# Editing a nanobody against an ArsR family transcriptional regulator

The target is an ArsR family transcriptional regulator from unclassified *Marinobacter*.

Target sequence: MKKEAPAATAKRLRKYITPRHRRLIVALLIGPLPRETADRVAGASNSPHYIRDLRDKFHLNIYTERVERIDRDGHSTRPGIYHLQADSRELAELLISSALPDWPTPDDDTRG

Starting nanobody, numbered sequentially along the chain: EVQLVESGGGLVQAGGSLRLSCVASGIISNGDLMAWYRQPPGNERDWVATIWYDRTGYADSVKGRFTVSRDNAKNTLYLQMNSLEPEDTATYYCWDDNRKIWGQGTLVTVSS

Folding the sequences together gives this model.
């Protein structure tokens, strides 16, 4: 399927990037991102919502690795580890780039 | 009010090295997400490198050649640039994500 070039996609979508989205994209570009770290990066306990945005609205290919472990209450859990896929690195870098002199403000950070 | 001042730019031959500094007028800590961006002539400001806690991340175009680091005792962020290429020619900007401030920029020109 023919897709829009990453630069054109980023130019169209960059204005919708919030500070929380930017921090998450940067964290994903750094390396694998455990769910707990993603919550801290987003500044909220609902980082899966922002990851869904990155996938659905910003077209980033993000794989969730599930790792089984036991929490401190003895329950089995499978916390996610997010991996930005190599084919999305160019778009991710372009989405966090900015035009001088303005940087996007947090004006469209929403509650839902 | 905290300000960021970059220095260390200049003219260098391809294959050469430069070290950029970004001095903050206030205290920076490991929790501050600090980054380098660059703006090639006539282009948008592109992400180059980020440091946050003990994690670093790099744009694919500079990985293996550039190293970001910081010295919190000196309130200084560094970018060591090795194996410079003409495509690295740009104004380099320091970014503090917690404070949402840019530095003034320092020009790097790489000649063939």
């Amino acid at each position: 399927m023919k897709k829009e070039a990453p630069a054109a996609t980023a130019k169209r979508l960059r204005k919708y990037i919030t500070p929380r989205h930017r921090r998450l994209i940067v964290a994903l570009l750094i390396g694998p991102l455990p769910r707990e770290t993603a919550d801290r990066v987003a500044g909220a306990s609902n980082s899966p919502h922002y990851i869904r945005d990155l996938r659905d609205k910003f077209h980033l290919n993000i794989y969730t690795e599930r790792v089984e472990r036991i929490d401190r209450d003895g329950h089995s859990t499978r916390p996610g580890i997010y991996h930005l896929q190599a084919d999305s690195r160019e778009l991710a870098e372009l989405l966090i780039s900015s035009a001088l002199p303005d940087w996007p403000t947090p004006d469209d950070d929403t509650r839902g | 009010e905290v300000q960021l001042v970059e220095s260390g730019g200049g003219l260098v031959q391809a294959g050469g090295s430069l070290r950029l500094s970004c001095v903050a007028s206030g205290i920076i800590s490991n929790g501050d997400l600090m980054a380098w961006y660059r703006q090639p002539p006539g282009n948008e400001r592109d992400w180059v490198a980020t440091i946050w806690y003990d994690r670093t991340g790099y744009a694919d175009s500079v990985k293996g050649r550039f190293t970001v680091s910081r010295d919190n005792a000196k309130n200084t962020l560094y970018l060591q640039m090795n194996s410079l290429e003409p495509e690295d020619t740009a104004t380099y900007y320091c970014w503090d994500d917690n404070r949402k401030i840019w530095g003034q920029g320092t020009l790097v020109t790489v000649s063939s």

Every structure and every binding outcome below was computed from models, not measured at the bench, so read each one as a prediction.

## Trial 1: W52→Y / D97→Y

Two binder residues changed together. W52, in CDR2, packed against V41 in one of the target's helices. D97, in CDR3, formed a salt bridge with the target's R23. Both became tyrosine.

Here is the call for W52→Y / D97→Y: binding was predicted to be down, and by a wide margin. The model could not place either new side chain with confidence, so there are no new contacts to read. One likely factor is that tyrosine at 97 has no negative charge to offer R23, but the pair was tested together and the blame cannot yet be divided.

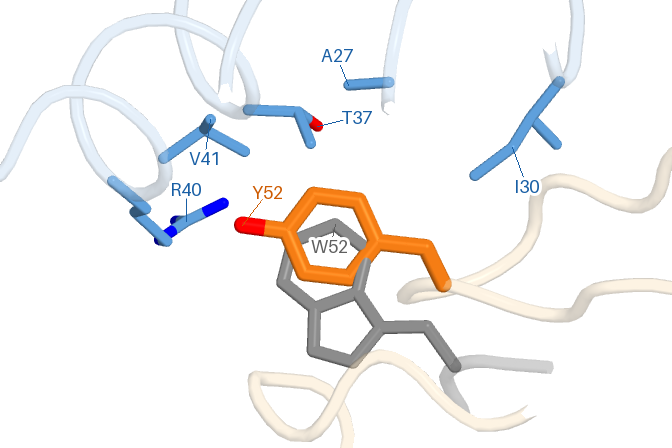
Close-up of W52→Y with the old side chain in gray, the new one in orange and the target's A27, I30, T37, R40 and V41 in blue. Each close-up shows one of several predicted models, with close polar atoms joined by dashes; some don't hold up in repeat predictions, and the text doesn't count them.

## Trial 2: R55→K

R55 sits in CDR2, where it packed on I30, a greasy helix residue of the target. Lysine keeps the positive charge but ends in a smaller charged group.

The binder was altered by R55→K alone, and its predicted grip on the target was thereby greatly loosened. K55 made only slight contact with I30, and the modelled binder shifted its position. Perhaps a charged side chain with little packing is a poor neighbor for a greasy residue, though this one contact hardly accounts for so large a drop.

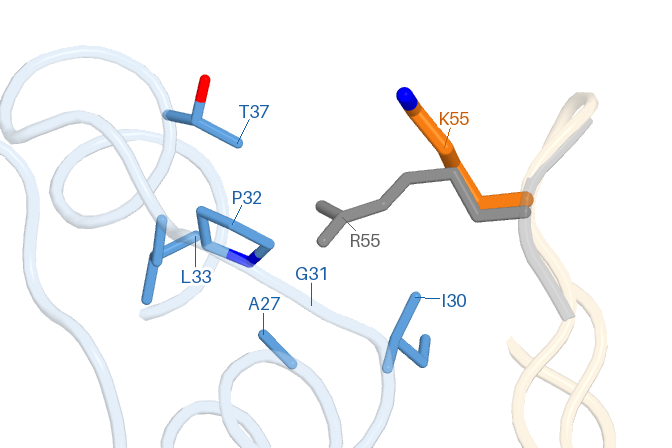
Close-up of R55→K beside the target's A27, I30, G31, P32, L33 and T37.

## Trial 3: Y53→S / A59→F

Both positions are in CDR2, and both were minor contacts: Y53 brushed the target's R40, and A59 brushed its E93. The edits put a small polar residue at 53 and a large aromatic one at 59.

Y53→S / A59→F, within the binding region of the binder, was predicted to strongly disfavor binding to the target. Neither new residue was placed reliably. Phenylalanine is far bulkier than alanine, so crowding near E93 is a plausible cause, but the serine changed at the same time.

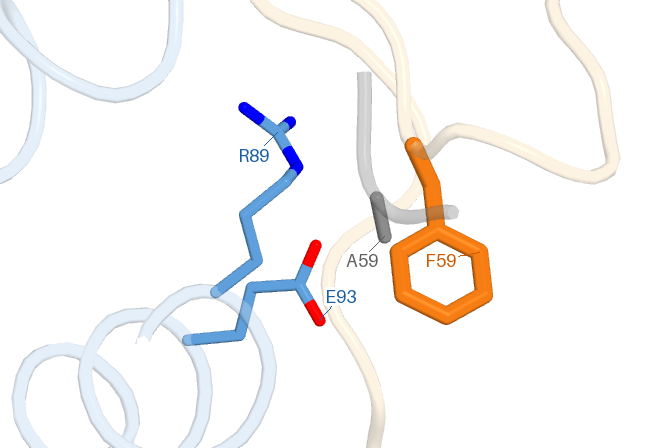
Close-up of A59→F with the target's R89 and E93.

## Trial 4: G57→E

G57, another CDR2 residue, lay near the target's I30 and touched it only lightly. Glycine has no side chain; glutamate brings a long, negatively charged one.

The predicted affinity of the G57→E variant, set against the current lead, came out far behind. The model offered no trustworthy placement for E57. The likely problem is size and charge arriving together in a tight spot beside a greasy residue.

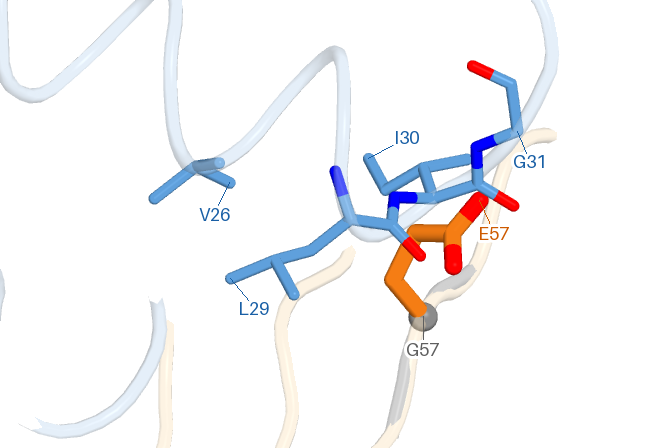
Close-up of G57→E, laid onto the earlier design's pose, with the target's V26, L29, I30 and G31.

## Trial 5: T56→Q / D97→A

T56, in CDR2, made light contact with the target's I30, and D97 still held its salt bridge with R23. Glutamine is longer than threonine; alanine removes the acid at 97 altogether.

Swap in T56→Q / D97→A and the binder was predicted to end up much weaker. Neither replacement could be positioned confidently. Losing the negative charge opposite R23 is a reasonable suspect, since alanine cannot form a salt bridge, but T56→Q may have contributed.

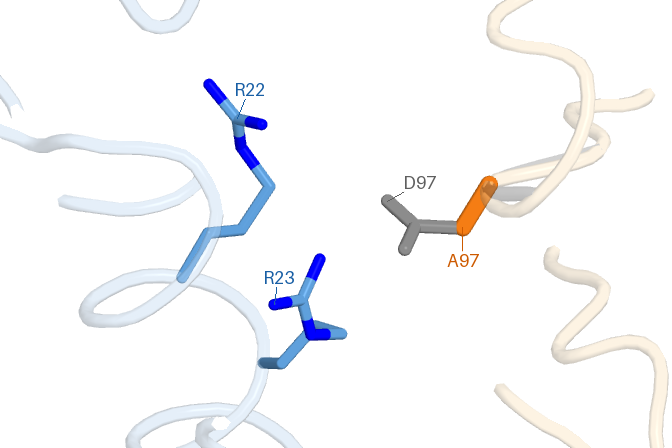
Close-up of D97→A, laid onto the earlier design's pose, with the target's R22 and R23.

## Trial 6: T56→S / G57→S

These neighboring CDR2 residues both lay lightly against the target's I30. Serine at 56 trims a methyl group from threonine, while serine at 57 adds a small polar side chain where there was none.

With the current lead as the baseline, T56→S / G57→S was predicted to lower affinity for the target by a large amount. Neither serine had a dependable position in the model. The edits are small and the old contacts were slight, so the contacts do not explain the size of the fall.

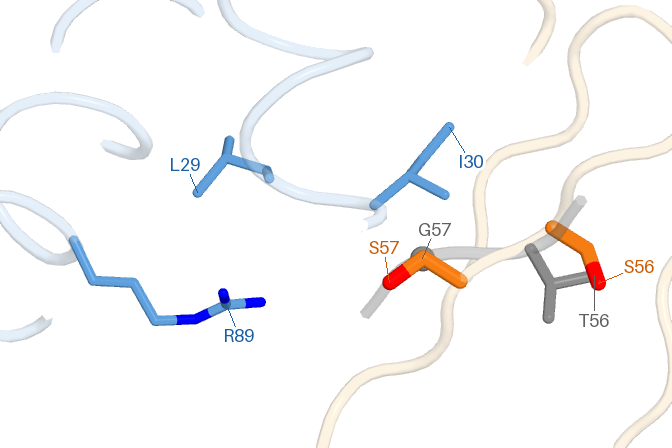
Close-up of G57→S and T56→S with the target's L29, I30 and R89.

## Trial 7: W52→P / G57→S

W52 packed on the target's V41, and G57 brushed I30. Proline is smaller than tryptophan, not aromatic, and restricts the backbone; serine again adds a side chain at 57.

Here is the call for W52→P / G57→S: binding was predicted to be far down. The model gave no firm position for P52 or S57. Losing the aromatic surface that met V41 probably hurt, though the change at 57 prevents a clean reading.

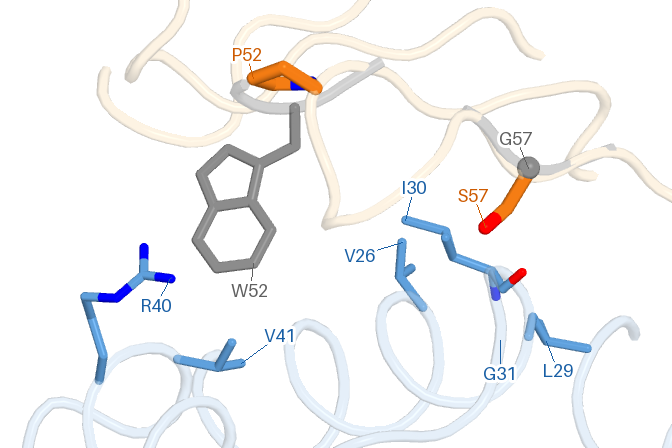
Close-up of W52→P and G57→S, laid onto the earlier design's pose, with the target's V26, L29, I30, G31, R40 and V41.

## Trial 8: Y53→V

Y53 returned, this time by itself. Its only target contact was a light one with R40. Valine is smaller and has no hydroxyl group.

The binder was altered by Y53→V, and its predicted grip on the target was thereby kept about as it was. V53 had no lasting contact with the target, while the binder's R45 gained packing against the target's S98. Y53 had little contact to lose, which fits the flat result. Y53→V was not carried forward.

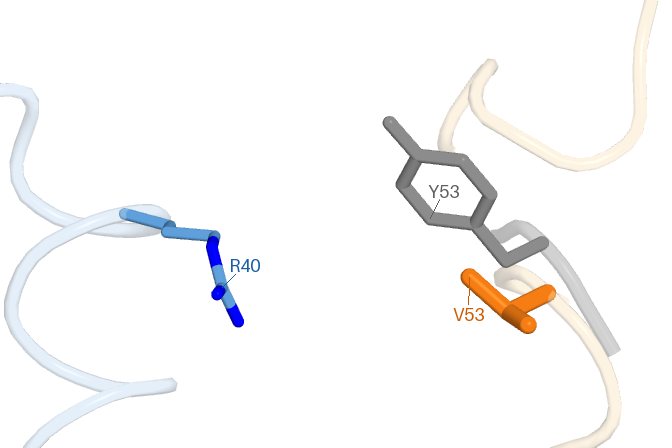
Close-up of Y53→V with the target's R40.

## Trial 9: W52→Y

This edit from the first trial was now tested without a partner. W52 packed on V41, and tyrosine offers a smaller aromatic ring with a polar hydroxyl.

W52→Y, within the binding region of the binder, was predicted to favor binding to the target, and it became part of the current lead. Y52 kept the packing on V41. Elsewhere, Y37 packed on the target's L100 and Q39 on its W103. R45 exchanged a backbone-to-backbone hydrogen bond with S98 for one from its side chain to the backbone of S97. A smaller aromatic residue seems to suit V41. The result also shifts suspicion for the first trial's loss toward D97→Y.

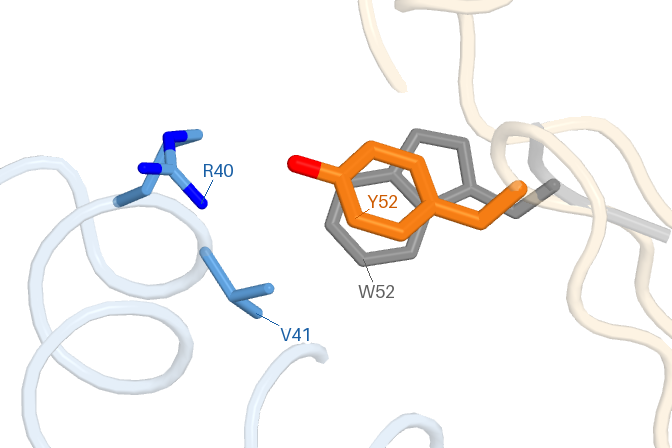
Close-up of W52→Y with the target's R40 and V41.

## Trial 10: L33→I / A59→Y

L33, in CDR1, lightly touched the target's V26, and A59 lightly touched E93. Isoleucine is a near match for leucine in size and greasiness; tyrosine is much larger than alanine.

The predicted affinity of the L33→I / A59→Y variant, set against the current lead, came out far behind. Neither side chain was placed with any certainty. Bulk at 59 is the likelier culprit, as L33→I is the milder change, but the trial does not separate them.

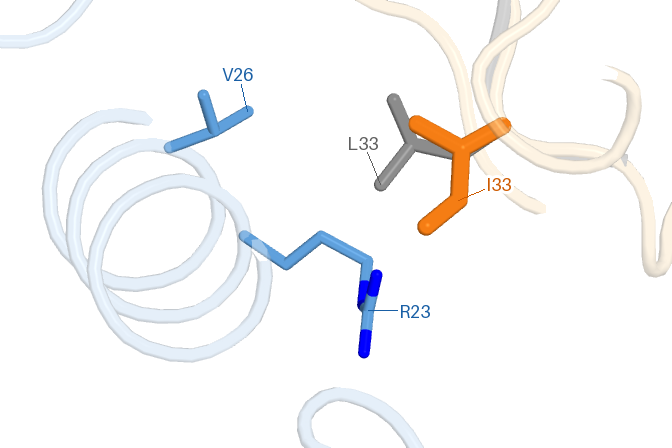
Close-up of L33→I, laid onto the earlier design's pose, with the target's R23 and V26.

## Trial 11: Y52→L / R55→W

In the current lead, Y52 packed on V41. R55 packed on I30 and also used its side chain to hydrogen-bond to the backbone of the target's P32. Leucine is greasy but not aromatic; tryptophan is large and uncharged.

Swap in Y52→L / R55→W and the binder was predicted to end up much weaker. No reliable position emerged for either residue. Losing the aromatic ring at 52 may have mattered, as may the bulk at 55.

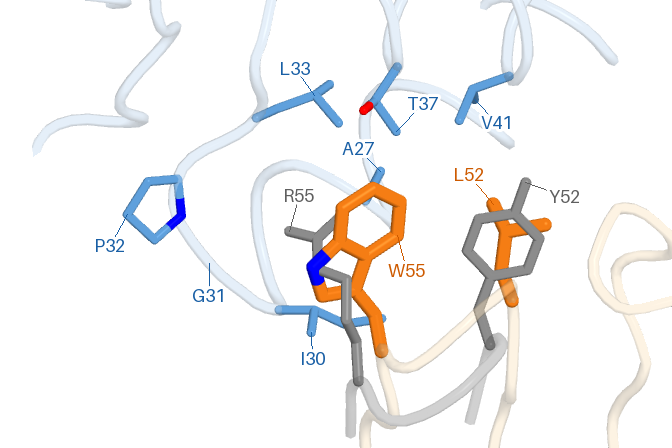
Close-up of R55→W and Y52→L with the target's A27, I30, G31, P32, L33, T37 and V41.

## Trial 12: Y58→F / D97→E

Y58, in CDR2, hydrogen-bonded to the target's R89 through its backbone. D97 formed salt bridges with R22 and R23 and packed on R23. Phenylalanine drops tyrosine's hydroxyl; glutamate keeps the acid on a longer side chain.

With the current lead as the baseline, Y58→F / D97→E was predicted to raise affinity for the target, and both edits were carried forward. F58 kept the backbone bond. E97 kept its salt bridge with R22 and its packing on R23. Y37 gained a hydrogen bond to R22, while Q39 lost its packing on W103 and R45 its bonds to the backbone of S97 and L100. Keeping a negative charge near these arginines fits the result, but the gain belongs to the pair.

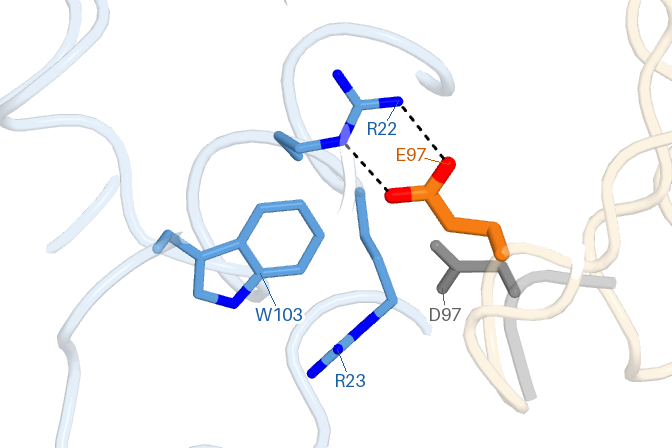
Close-up of D97→E with the target's R22, R23 and W103.

## Trial 13: F58→L

F58 met the target through its backbone bond to R89, not through its ring. Leucine is also greasy, but smaller and not aromatic.

Here is the call for F58→L: predicted binding was roughly flat. L58 kept the bond to R89, and Y37 and Q39 both gained contact with W103, without a clear benefit. Since the backbone makes the contact at 58, the side chain probably has some freedom. The current lead kept F58.

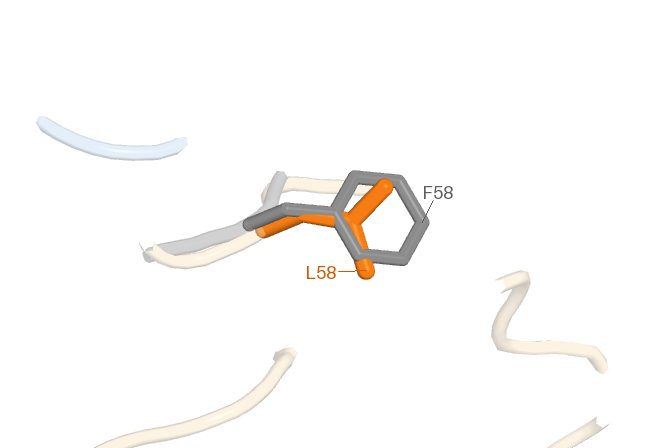
Close-up of F58→L, where no target residue is close enough to be drawn.

## Trial 14: Y52→E / E97→W

Y52 packed on V41, and E97 paired with R22 while packing on R23. The edits put an acid where the aromatic residue had been and an aromatic residue where the acid had been.

The binder was altered by Y52→E / E97→W, and its predicted grip on the target was thereby severely loosened. The model could not settle either side chain. A charge facing greasy V41 and no charge facing R22 are both plausible faults, and they were not tested apart.

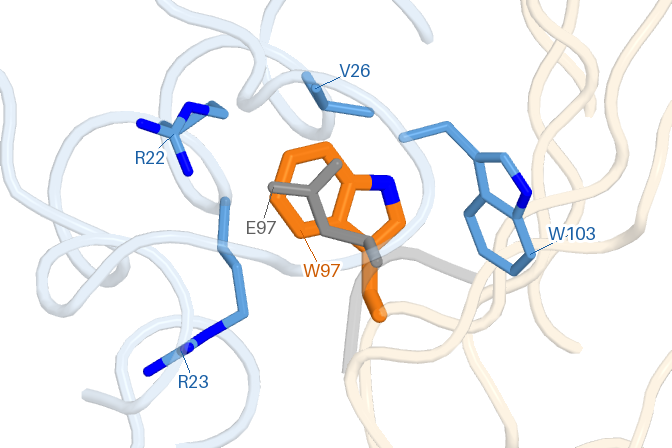
Close-up of E97→W with the target's R22, R23, V26 and W103.

## Trial 15: R55→K / K100→H

R55 packed on I30, with side-chain hydrogen bonds to the backbone of G31 and P32. K100, in CDR3, packed on the target's P19 and W103. Lysine replaced the arginine and histidine the lysine.

R55→K / K100→H, within the binding region of the binder, was predicted to disfavor binding to the target, this time by a plain margin. K55 hardly met I30, and H100 kept P19 but lost W103. W102 gained a side-chain hydrogen bond to the backbone of P101. The lost contacts fit the decline, though the two edits share it.

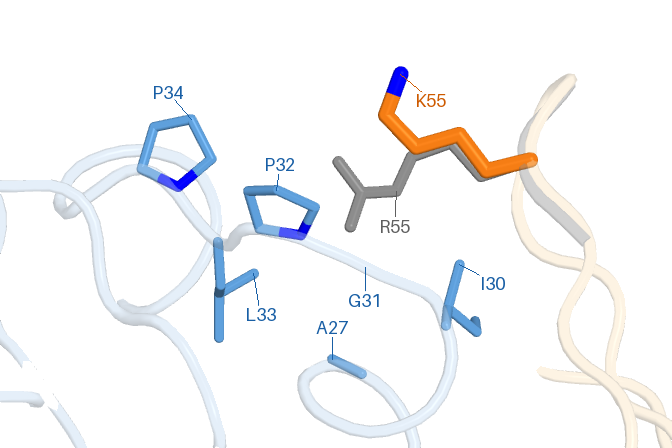
Close-up of R55→K with the target's A27, I30, G31, P32, L33 and P34.

## Trial 16: R55→S / K100→N

The same two positions changed again, from the same starting contacts. Serine is small and neutral; asparagine is polar, neutral and shorter than lysine.

The predicted affinity of the R55→S / K100→N variant, set against the current lead, came out ahead, and both edits were kept. S55 made only light contact with I30. N100 packed on P101 and hydrogen-bonded to D102, while Y37, Q39 and Y93 all packed on W103. The new contacts around N100 may outweigh those lost at 55, but the edits were not separated.

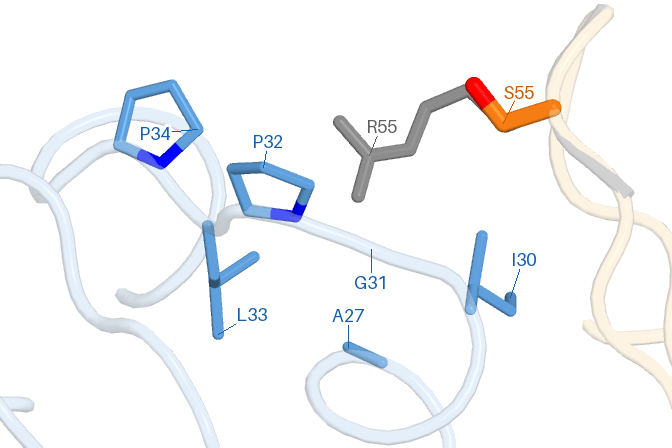
Close-up of R55→S with the target's A27, I30, G31, P32, L33 and P34.

## The final design

The overall best is the variant from trial 16, carrying W52→Y, R55→S, Y58→F, D97→E and K100→N. It was predicted to bind far better than the starting design.

Final nanobody: EVQLVESGGGLVQAGGSLRLSCVASGIISNGDLMAWYRQPPGNERDWVATIYYDSTGFADSVKGRFTVSRDNAKNTLYLQMNSLEPEDTATYYCWDENRNIWGQGTLVTVSS

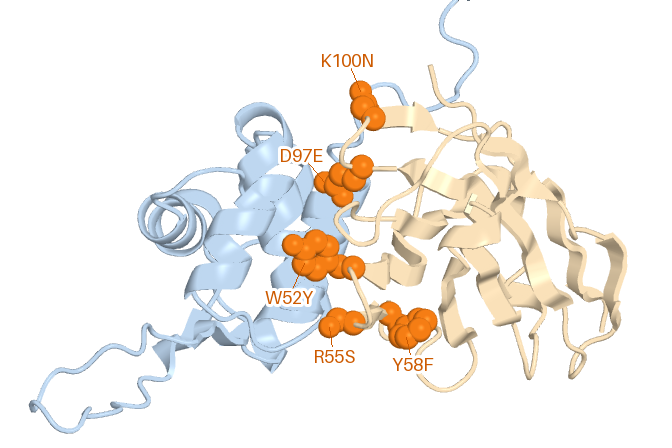
The whole final complex, with the target in pale blue, the binder in pale orange and the side chains that differ from the start as orange spheres.

## What this target wants from a binder

The predictions favor an aromatic residue at 52, facing V41, with tyrosine ahead of tryptophan. At 97 they favor an acid near R22 and R23: every variant without one fell far behind, though always alongside another edit. At 100, asparagine looks promising beside P101 and D102, but it was tested only with R55→S.

Much of the remaining interface was never edited. Y37, Q39, R45, Y93 and W102 gather around the target's W103, W47 packs on L29, E93 and I96, and D60 pairs with R89. These are sensible residues to preserve.

Position 55 is less settled. Lysine did poorly both alone and in company, while serine was part of a gain, so contact with I30 does not seem essential. Positions 53 and 58 tolerated the single changes tried.

The predictions advise against glutamate at 57, and serine there appeared only in losing pairs. Large aromatics at 59 also appeared only in losing pairs, so keeping G57 and A59 is the cautious choice.